Scientist: The target is a YolD-like family protein from Halanaerobiaceae, possibly just one domain. Where is the site?

Colleague: Mostly along a helix, extending to nearby loops and a strand. Every structure here, and every verdict on whether binding rises, falls or holds, is computed rather than measured.

Scientist: The target sequence is MLKDRGNKKWTGLMLTEHRKALRKIWEHRNDIDKPVLDEQQLERLDILIKEAIRDQFKVKMVYYDQRRLYELEGKVSIKGSSLYLDNKSLDKDNIIDLVLI

Our starting nanobody, numbered sequentially, is QVQLQESGGGLVQSGGSLRLSCAASRNNESMILMGWYRQAPGNQRELVASINDGGNTNYVDSVKGRFTISRDIAENTVYLQMNSLNPEDTAVYYCKGLYSSGFPVNIYWGKGTQVTVSS

Modelled complex:
């Protein structure tokens, strides 16, 4: 194999800590802070959740977890003091939006 | 405030059909979900069918294939087409609406309409 004389060498030694910082920024580039809901939005969610549990409506929700938003779908229930979407435990404070389907 | 008015109930022979209507008064609120509920004597009021603002429908198992819920957006009216009726469908049928105008969700009920299915 013939190596041509490309004589540019990058030494990244001085950038090692800089590269770690850049990697963390890139890995979290899509992270968001938790949306803050006002009193009207919270009351709306409370009523919709109660109605969904009462009549076993399927729901679609926007759920905040680990600095990201997810769209989830299923039936909401209460087991003991815990709120569930199907078999997954939820934190009610992380529900950002919900529609009845 | 939304006012809900049911119509179309009555007496029908087994195997017959009825169409219920629920008209919502003109208002400043947006519909989230409308549903039909029924209550037979001695029983709790229970969901029969629902339709949301996107047109998605839901039915209790005992009416699937026989009942159809639909919506006329221009007339602010929701319908329940009831086919193949049997005596177990006899009940007072209520319309329920969940509405919002950017404030908390408001729940409205109609006064109910009697459906009686004779043998």
């Amino acid at each position: 194999m013939l190596k041509d004389r490309g004589n540019k060498k990058w030494t990244g030694l001085m950038l090692t800590e800089h590269r770690k910082a850049l990697r963390k920024i890139w890995e979290h580039r899509n992270d968001i802070d938790k949306p803050v809901l006002d009193e009207q939005q919270l009351e709306r969610l409370d009523i919709l959740i109660k109605e969904a549990i009462r009549d076993q409506f399927k729901v679609k929700m926007v759920y905040y977890d680990q600095r990201r938003l997810y769209e989830l779908e299923g039936k909401v229930s209460i087991k003991g003091s815990s709120l569930y979407l199907d078999n997954k435990s939820l934190d009610k404070d992380n529900i950002i939006d919900l529609v009845l389907i | 405030q939304v006012q809900l008015q049911e119509s179309g109930g009555g007496l029908v022979q087994s195997g017959g059909s009825l169409r219920l209507s629920c008209a919502a008064s003109r208002n400043n609120e947006s519909m989230i979900l409308m549903g039909w509920y029924r209550q037979a004597p001695g029983n709790q009021r229970e969901l029969v069918a629902s339709i949301n603002d996107g047109g998605n429908t839901n039915y209790v198992d005992s009416v699937k294939g026989r009942f159809t819920i639909s919506r006329d957006i221009a007339e602010n009216t929701v319908y329940l087409q009831m086919n193949s009726l049997n005596p177990e469908d006899t009940a007072v049928y209520y319309c329920k609406g969940l509405y919002s105008s950017g404030f908390p969700v408001n729940i409205y009920w109609g006064k109910g309409t009697q459906v009686t299915v004779s043998s």

Would you keep the V105→S swap in CDR3 or drop it?

Colleague: Drop it; predicted binding suffers badly. Valine rests against R44, I47 and L48 on the target's helix, and with serine no reliable pose emerges. A small polar group probably cannot cover that greasy patch.

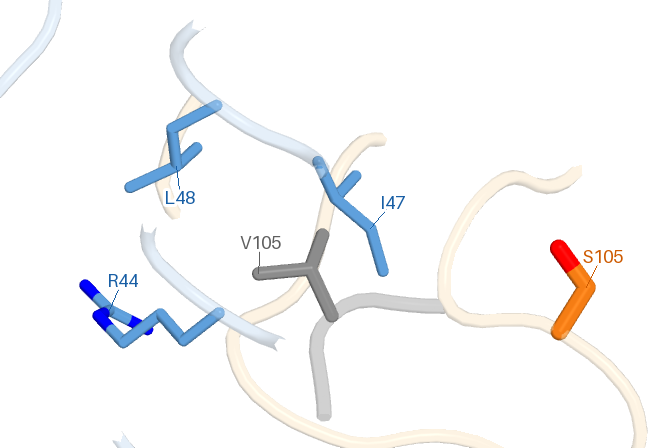
V105→S overlaid on the earlier pose, with the old side chain gray, the new orange, and target R44, I47 and L48 blue. Only one of the repeated predictions is pictured each time, with dashes for its possible hydrogen bonds; some don't hold up in repeat predictions, and the text doesn't count them.

Scientist: If F103→H were made in CDR3, would binding suffer?

Colleague: No, it is predicted to hold steady. Both rings lie against target Q40, so histidine seems an adequate substitute, but we stay with phenylalanine.

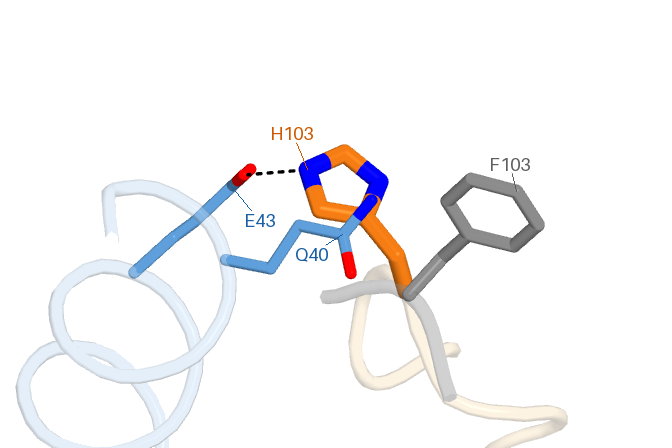
F103→H beside target Q40 and E43.

Scientist: Do I32→E in CDR1 and G54→E in CDR2 together weaken or strengthen binding?

Colleague: They strengthen predicted binding, giving a new running best. Binder position 32 trades a hydrophobic contact with target L48 for a salt bridge to target R44. Position 54, previously without steady contact, now grazes target K60, while binder L98 loses its contact with target E51. Complementary charge plausibly helps, though neither swap is tested alone.

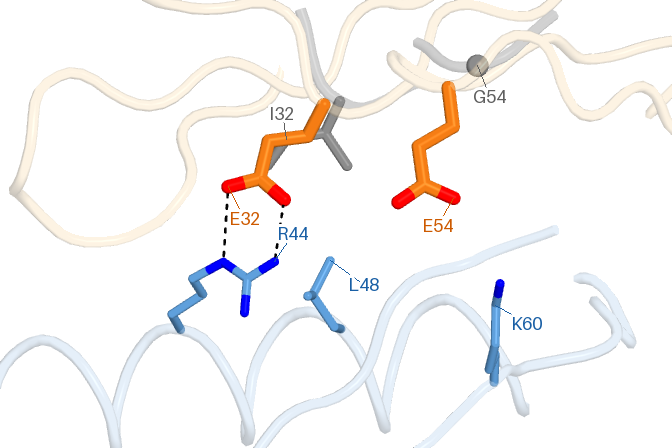
I32→E and G54→E with target R44, L48 and K60.

Scientist: Does F103→Y undermine what the running best already does well?

Colleague: No, the predictions say it builds on it, so tyrosine stays. The ring still meets target Q40 and now reaches Q41 too. Its hydroxyl may suit those polar glutamines.

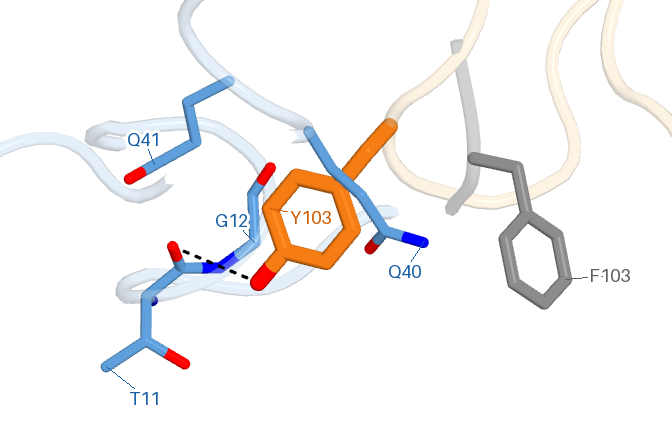
F103→Y, with the old binder overlaid on the new pose, near target T11, G12, Q40 and Q41.

Scientist: Would you keep or drop a candidate with L33→Y in CDR1 and L98→H in CDR3?

Colleague: Drop it; expected binding falls sharply. Binder L33 nestles against target F57 and L100, while binder L98 only brushes target L48, E51 and L100. The candidate has no dependable pose. Tyrosine may crowd that hydrophobic patch, but histidine could share the blame.

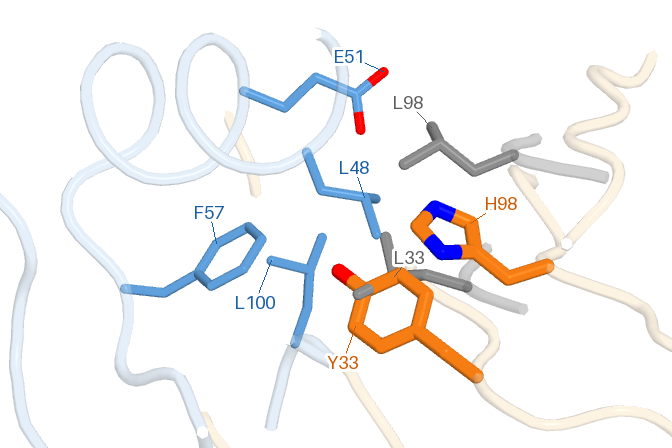
L33→Y and L98→H with target L48, E51, F57 and L100.

Scientist: If we made Y103→L, would binding suffer?

Colleague: Yes, it is predicted to, so tyrosine remains. Leucine keeps target Q40 but exchanges Q41 for R44. Since phenylalanine and histidine perform alike and tyrosine does better, a flat ring seems more useful here than greasiness alone.

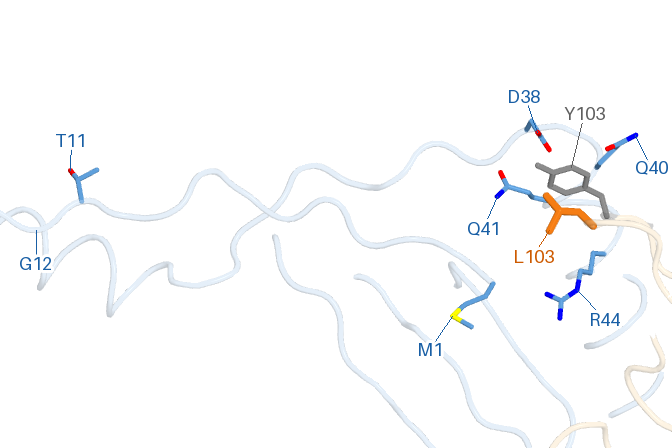
Y103→L amid target residues including Q40, Q41 and R44.

Scientist: Does V105→Q weaken or strengthen binding?

Colleague: It weakens modelled binding, so we leave it out. Valine's contacts with target R44, I47 and L48 vanish, the pose shifts, and binder N106 meets target I47 instead. As with serine, a polar side chain appears ill suited to this patch.

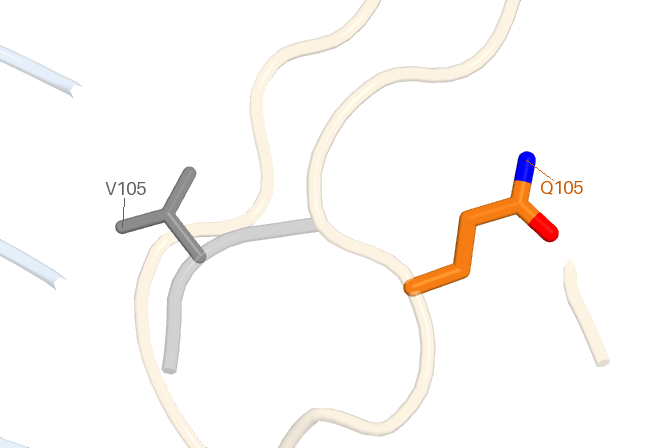
V105→Q, with the old binder overlaid on the new pose and no target residue close enough to draw.

Scientist: Does L33→V undermine the running best?

Colleague: Yes, severely in the predictions, so leucine stays. Valine still touches target F57 and L100, so the contacts don't explain the drop. Perhaps its shorter, branched shape fills the space less well.

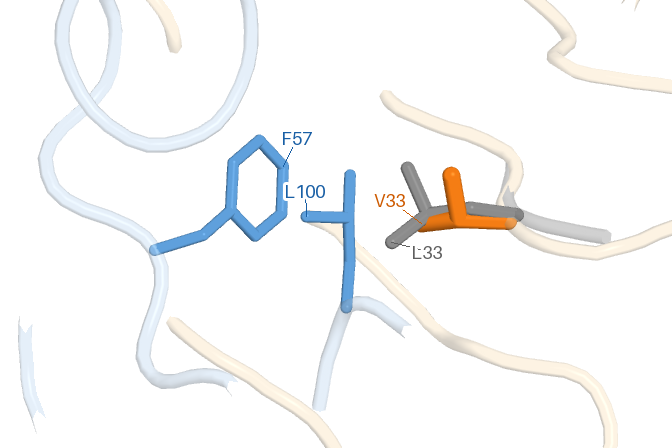
L33→V against target F57 and L100.

Scientist: Would you keep G102→A in CDR3?

Colleague: No, drop it; computed binding suffers. Neither residue holds a steady contact with the target, but binder V105 loses touch with target L48. Glycine may allow a loop shape that alanine resists.

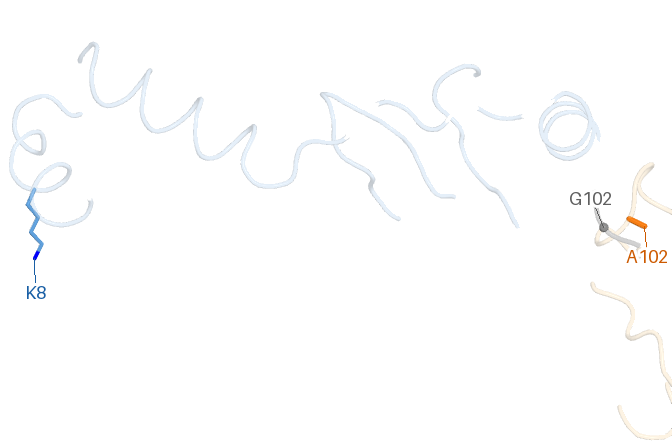
G102→A near target K8.

Scientist: If N58→D were made in CDR2, would binding suffer?

Colleague: Yes, heavily by prediction, so it is discarded. Asparagine only skims target F57 and I101, yet aspartate leaves the pose uncertain. A negative charge may be unwelcome beside those hydrophobic residues, though such light contacts explain little.

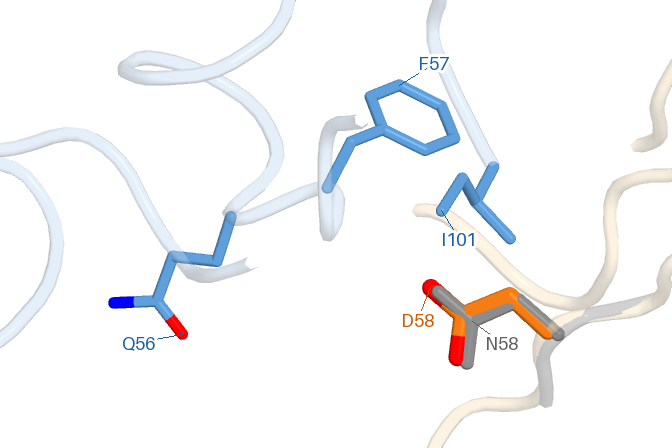
N58→D overlaid on the earlier pose, near target Q56, F57 and I101.

Scientist: Does P104→I in CDR3 weaken or strengthen binding?

Colleague: It strengthens predicted binding and joins the running best. Proline brushes target E43, and isoleucine merely brushes target Q40. The larger change is next door, where binder Y103 gains contacts with target L13 and L15 and a hydrogen bond to L13's backbone, although binder V105 loses target L48. Removing proline's constraint may let the loop settle differently.

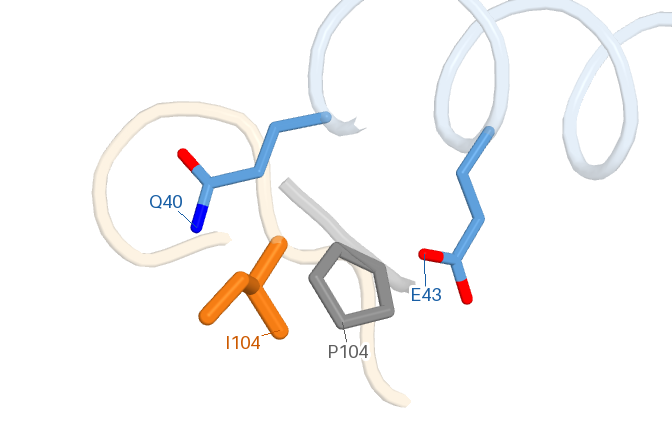
P104→I beside target Q40 and E43.

Scientist: Does S101→K in CDR3 undermine that running best?

Colleague: Yes, predicted binding falls, so serine stays. Neither side chain steadily touches the target. Binder Y103, however, gains a contact and a backbone hydrogen bond with target T11 while no longer lying against target L13. The harm may be indirect, through the loop's placement.

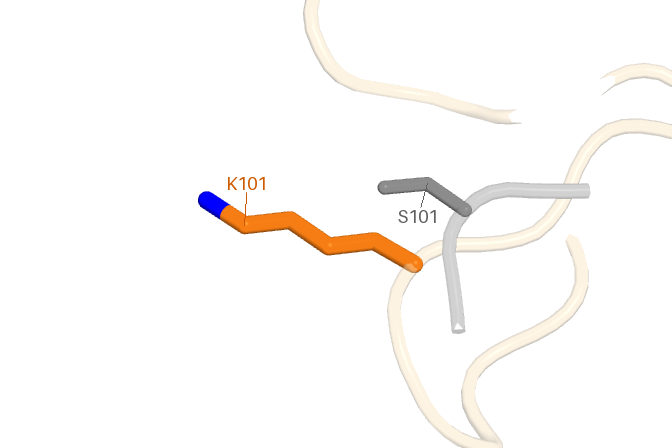
S101→K, with no target residue close enough to draw.

Scientist: Would you keep or drop L33→S combined with N58→I?

Colleague: Drop it; modelled binding is far weaker. Binder L33 had covered target F57 and L100, with binder N58 grazing target I101, and now no convincing pose appears. Serine probably leaves that patch underfilled, but isoleucine's share is unknown.

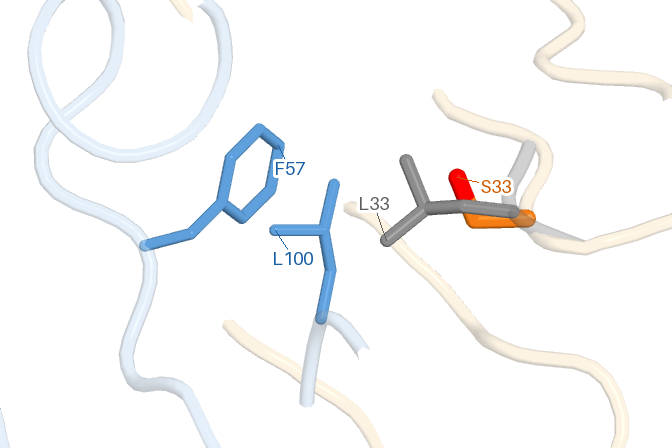
L33→S overlaid on the earlier pose, with target F57 and L100.

Scientist: If N52→S in CDR2 and Y103→N were both made, would binding suffer?

Colleague: Yes, greatly in the predictions, so neither is kept. Binder N52 hydrogen-bonds to the backbone of target L100. Binder Y103 lies against target L13, M14, L15, Q40, Q41 and R44, hydrogen-bonding to Q41 and the backbone of L13 and M14. With both shortened, the pose becomes unreliable, and either loss could be responsible.

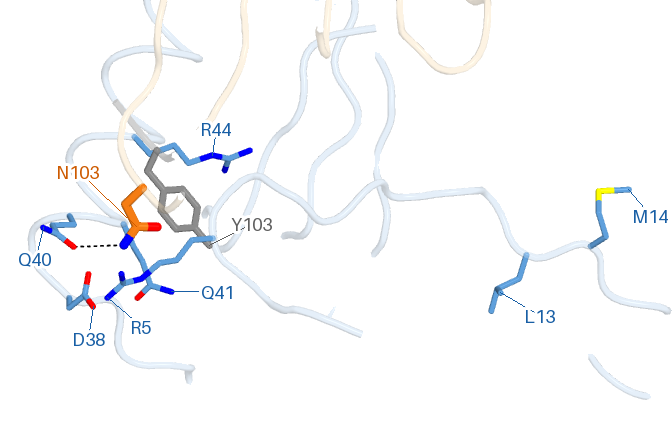
Y103→N amid target residues including L13, M14, Q40, Q41 and R44.

Scientist: Does S50→L in CDR2 weaken or strengthen binding?

Colleague: It weakens expected binding drastically, so serine remains. Serine sits against target F57, whereas the leucine candidate finds no trustworthy pose. Leucine would suit an aromatic neighbour chemically, so lack of room is the likelier problem.

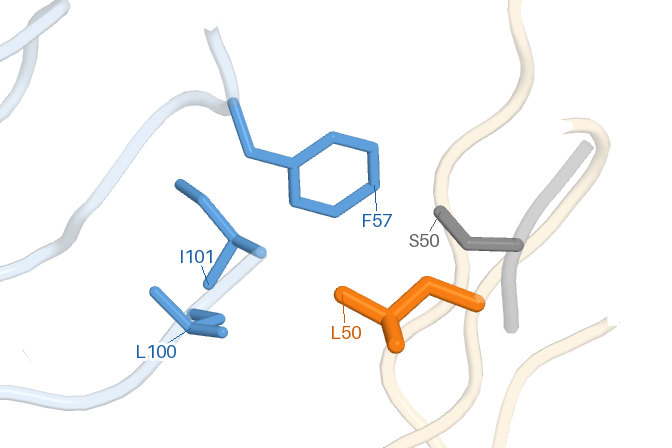
S50→L near target F57, L100 and I101.

Scientist: Do T57→L in CDR2 and V105→L undermine what the running best does well?

Colleague: No, they are predicted to build on it, and both carry forward. Binder position 57 has no steady contact before or after. Position 105 goes from touching target R44 and I47 to covering I47 and L48, and binder I104 settles against target Q40. A longer hydrophobic side chain plausibly suits that patch, but the pair shares the credit.

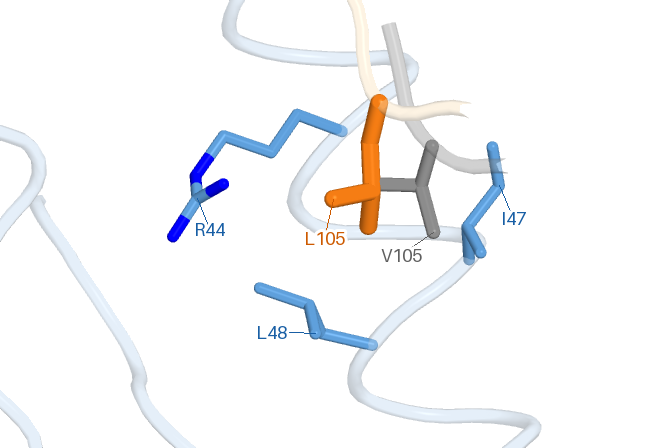
V105→L against target R44, I47 and L48.

Scientist: Would you keep or drop S30→R in CDR1 with K96→G in CDR3?

Colleague: Drop it; predicted binding suffers badly. Binder S30 has no steady contact, while binder K96 forms a salt bridge with target E51, despite the like-charged target R54 nearby. The candidate cannot be placed with confidence. Losing that bridge is a plausible cause, though the arginine may contribute.

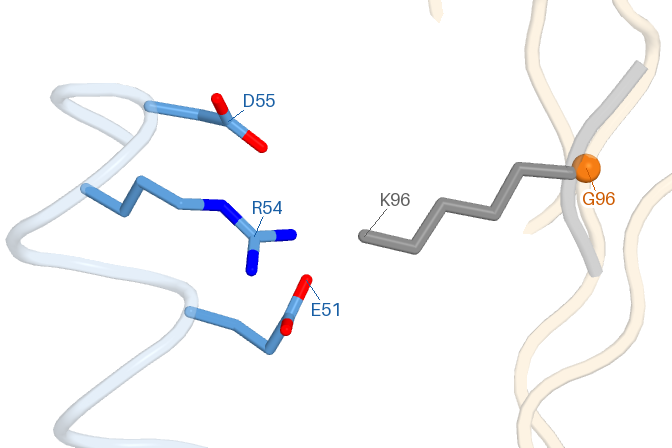
K96→G overlaid on the earlier pose, with target E51, R54 and D55.

Scientist: Which design comes out best overall?

Colleague: The one carrying I32→E, G54→E, T57→L, F103→Y, P104→I and V105→L. It is predicted to bind far better than the start, with a confidently modelled interface.

Its sequence is QVQLQESGGGLVQSGGSLRLSCAASRNNESMELMGWYRQAPGNQRELVASINDEGNLNYVDSVKGRFTISRDIAENTVYLQMNSLNPEDTAVYYCKGLYSSGYILNIYWGKGTQVTVSS

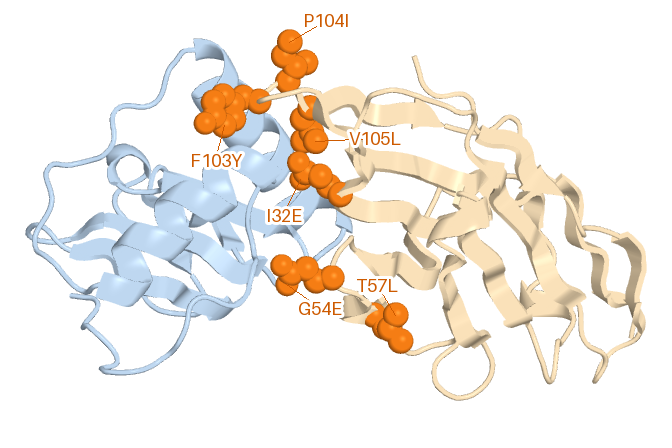
The final complex, with the target pale blue, the binder pale orange and changed side chains as orange spheres.

Scientist: So what does this target want from a binder?

Colleague: Along the helix, the predictions favor a hydrophobic residue at binder 105 over target I47 and L48, and tyrosine at binder 103 against target L15, H18, Q40 and Q41. Beside it, isoleucine at 104 does better than proline. The best design also pairs charges, binder E32 with target R44 and binder K96 with target E51, though neither is tested alone.

Around target F57 and L100, they favor leucine at binder 33 and a small serine at 50, with binder N52 bonding to the target's backbone. Binder Y37 and L47 in the framework meet target D55, and binder I107 meets target E51, but these go untested.

On the binder, the predictions argue against polar residues at 105, losing the ring at 103, shortening 33, bulk at 50 and aspartate at 58. They also disfavor lysine at 101 and alanine at 102, positions that seem to matter without steadily touching the target.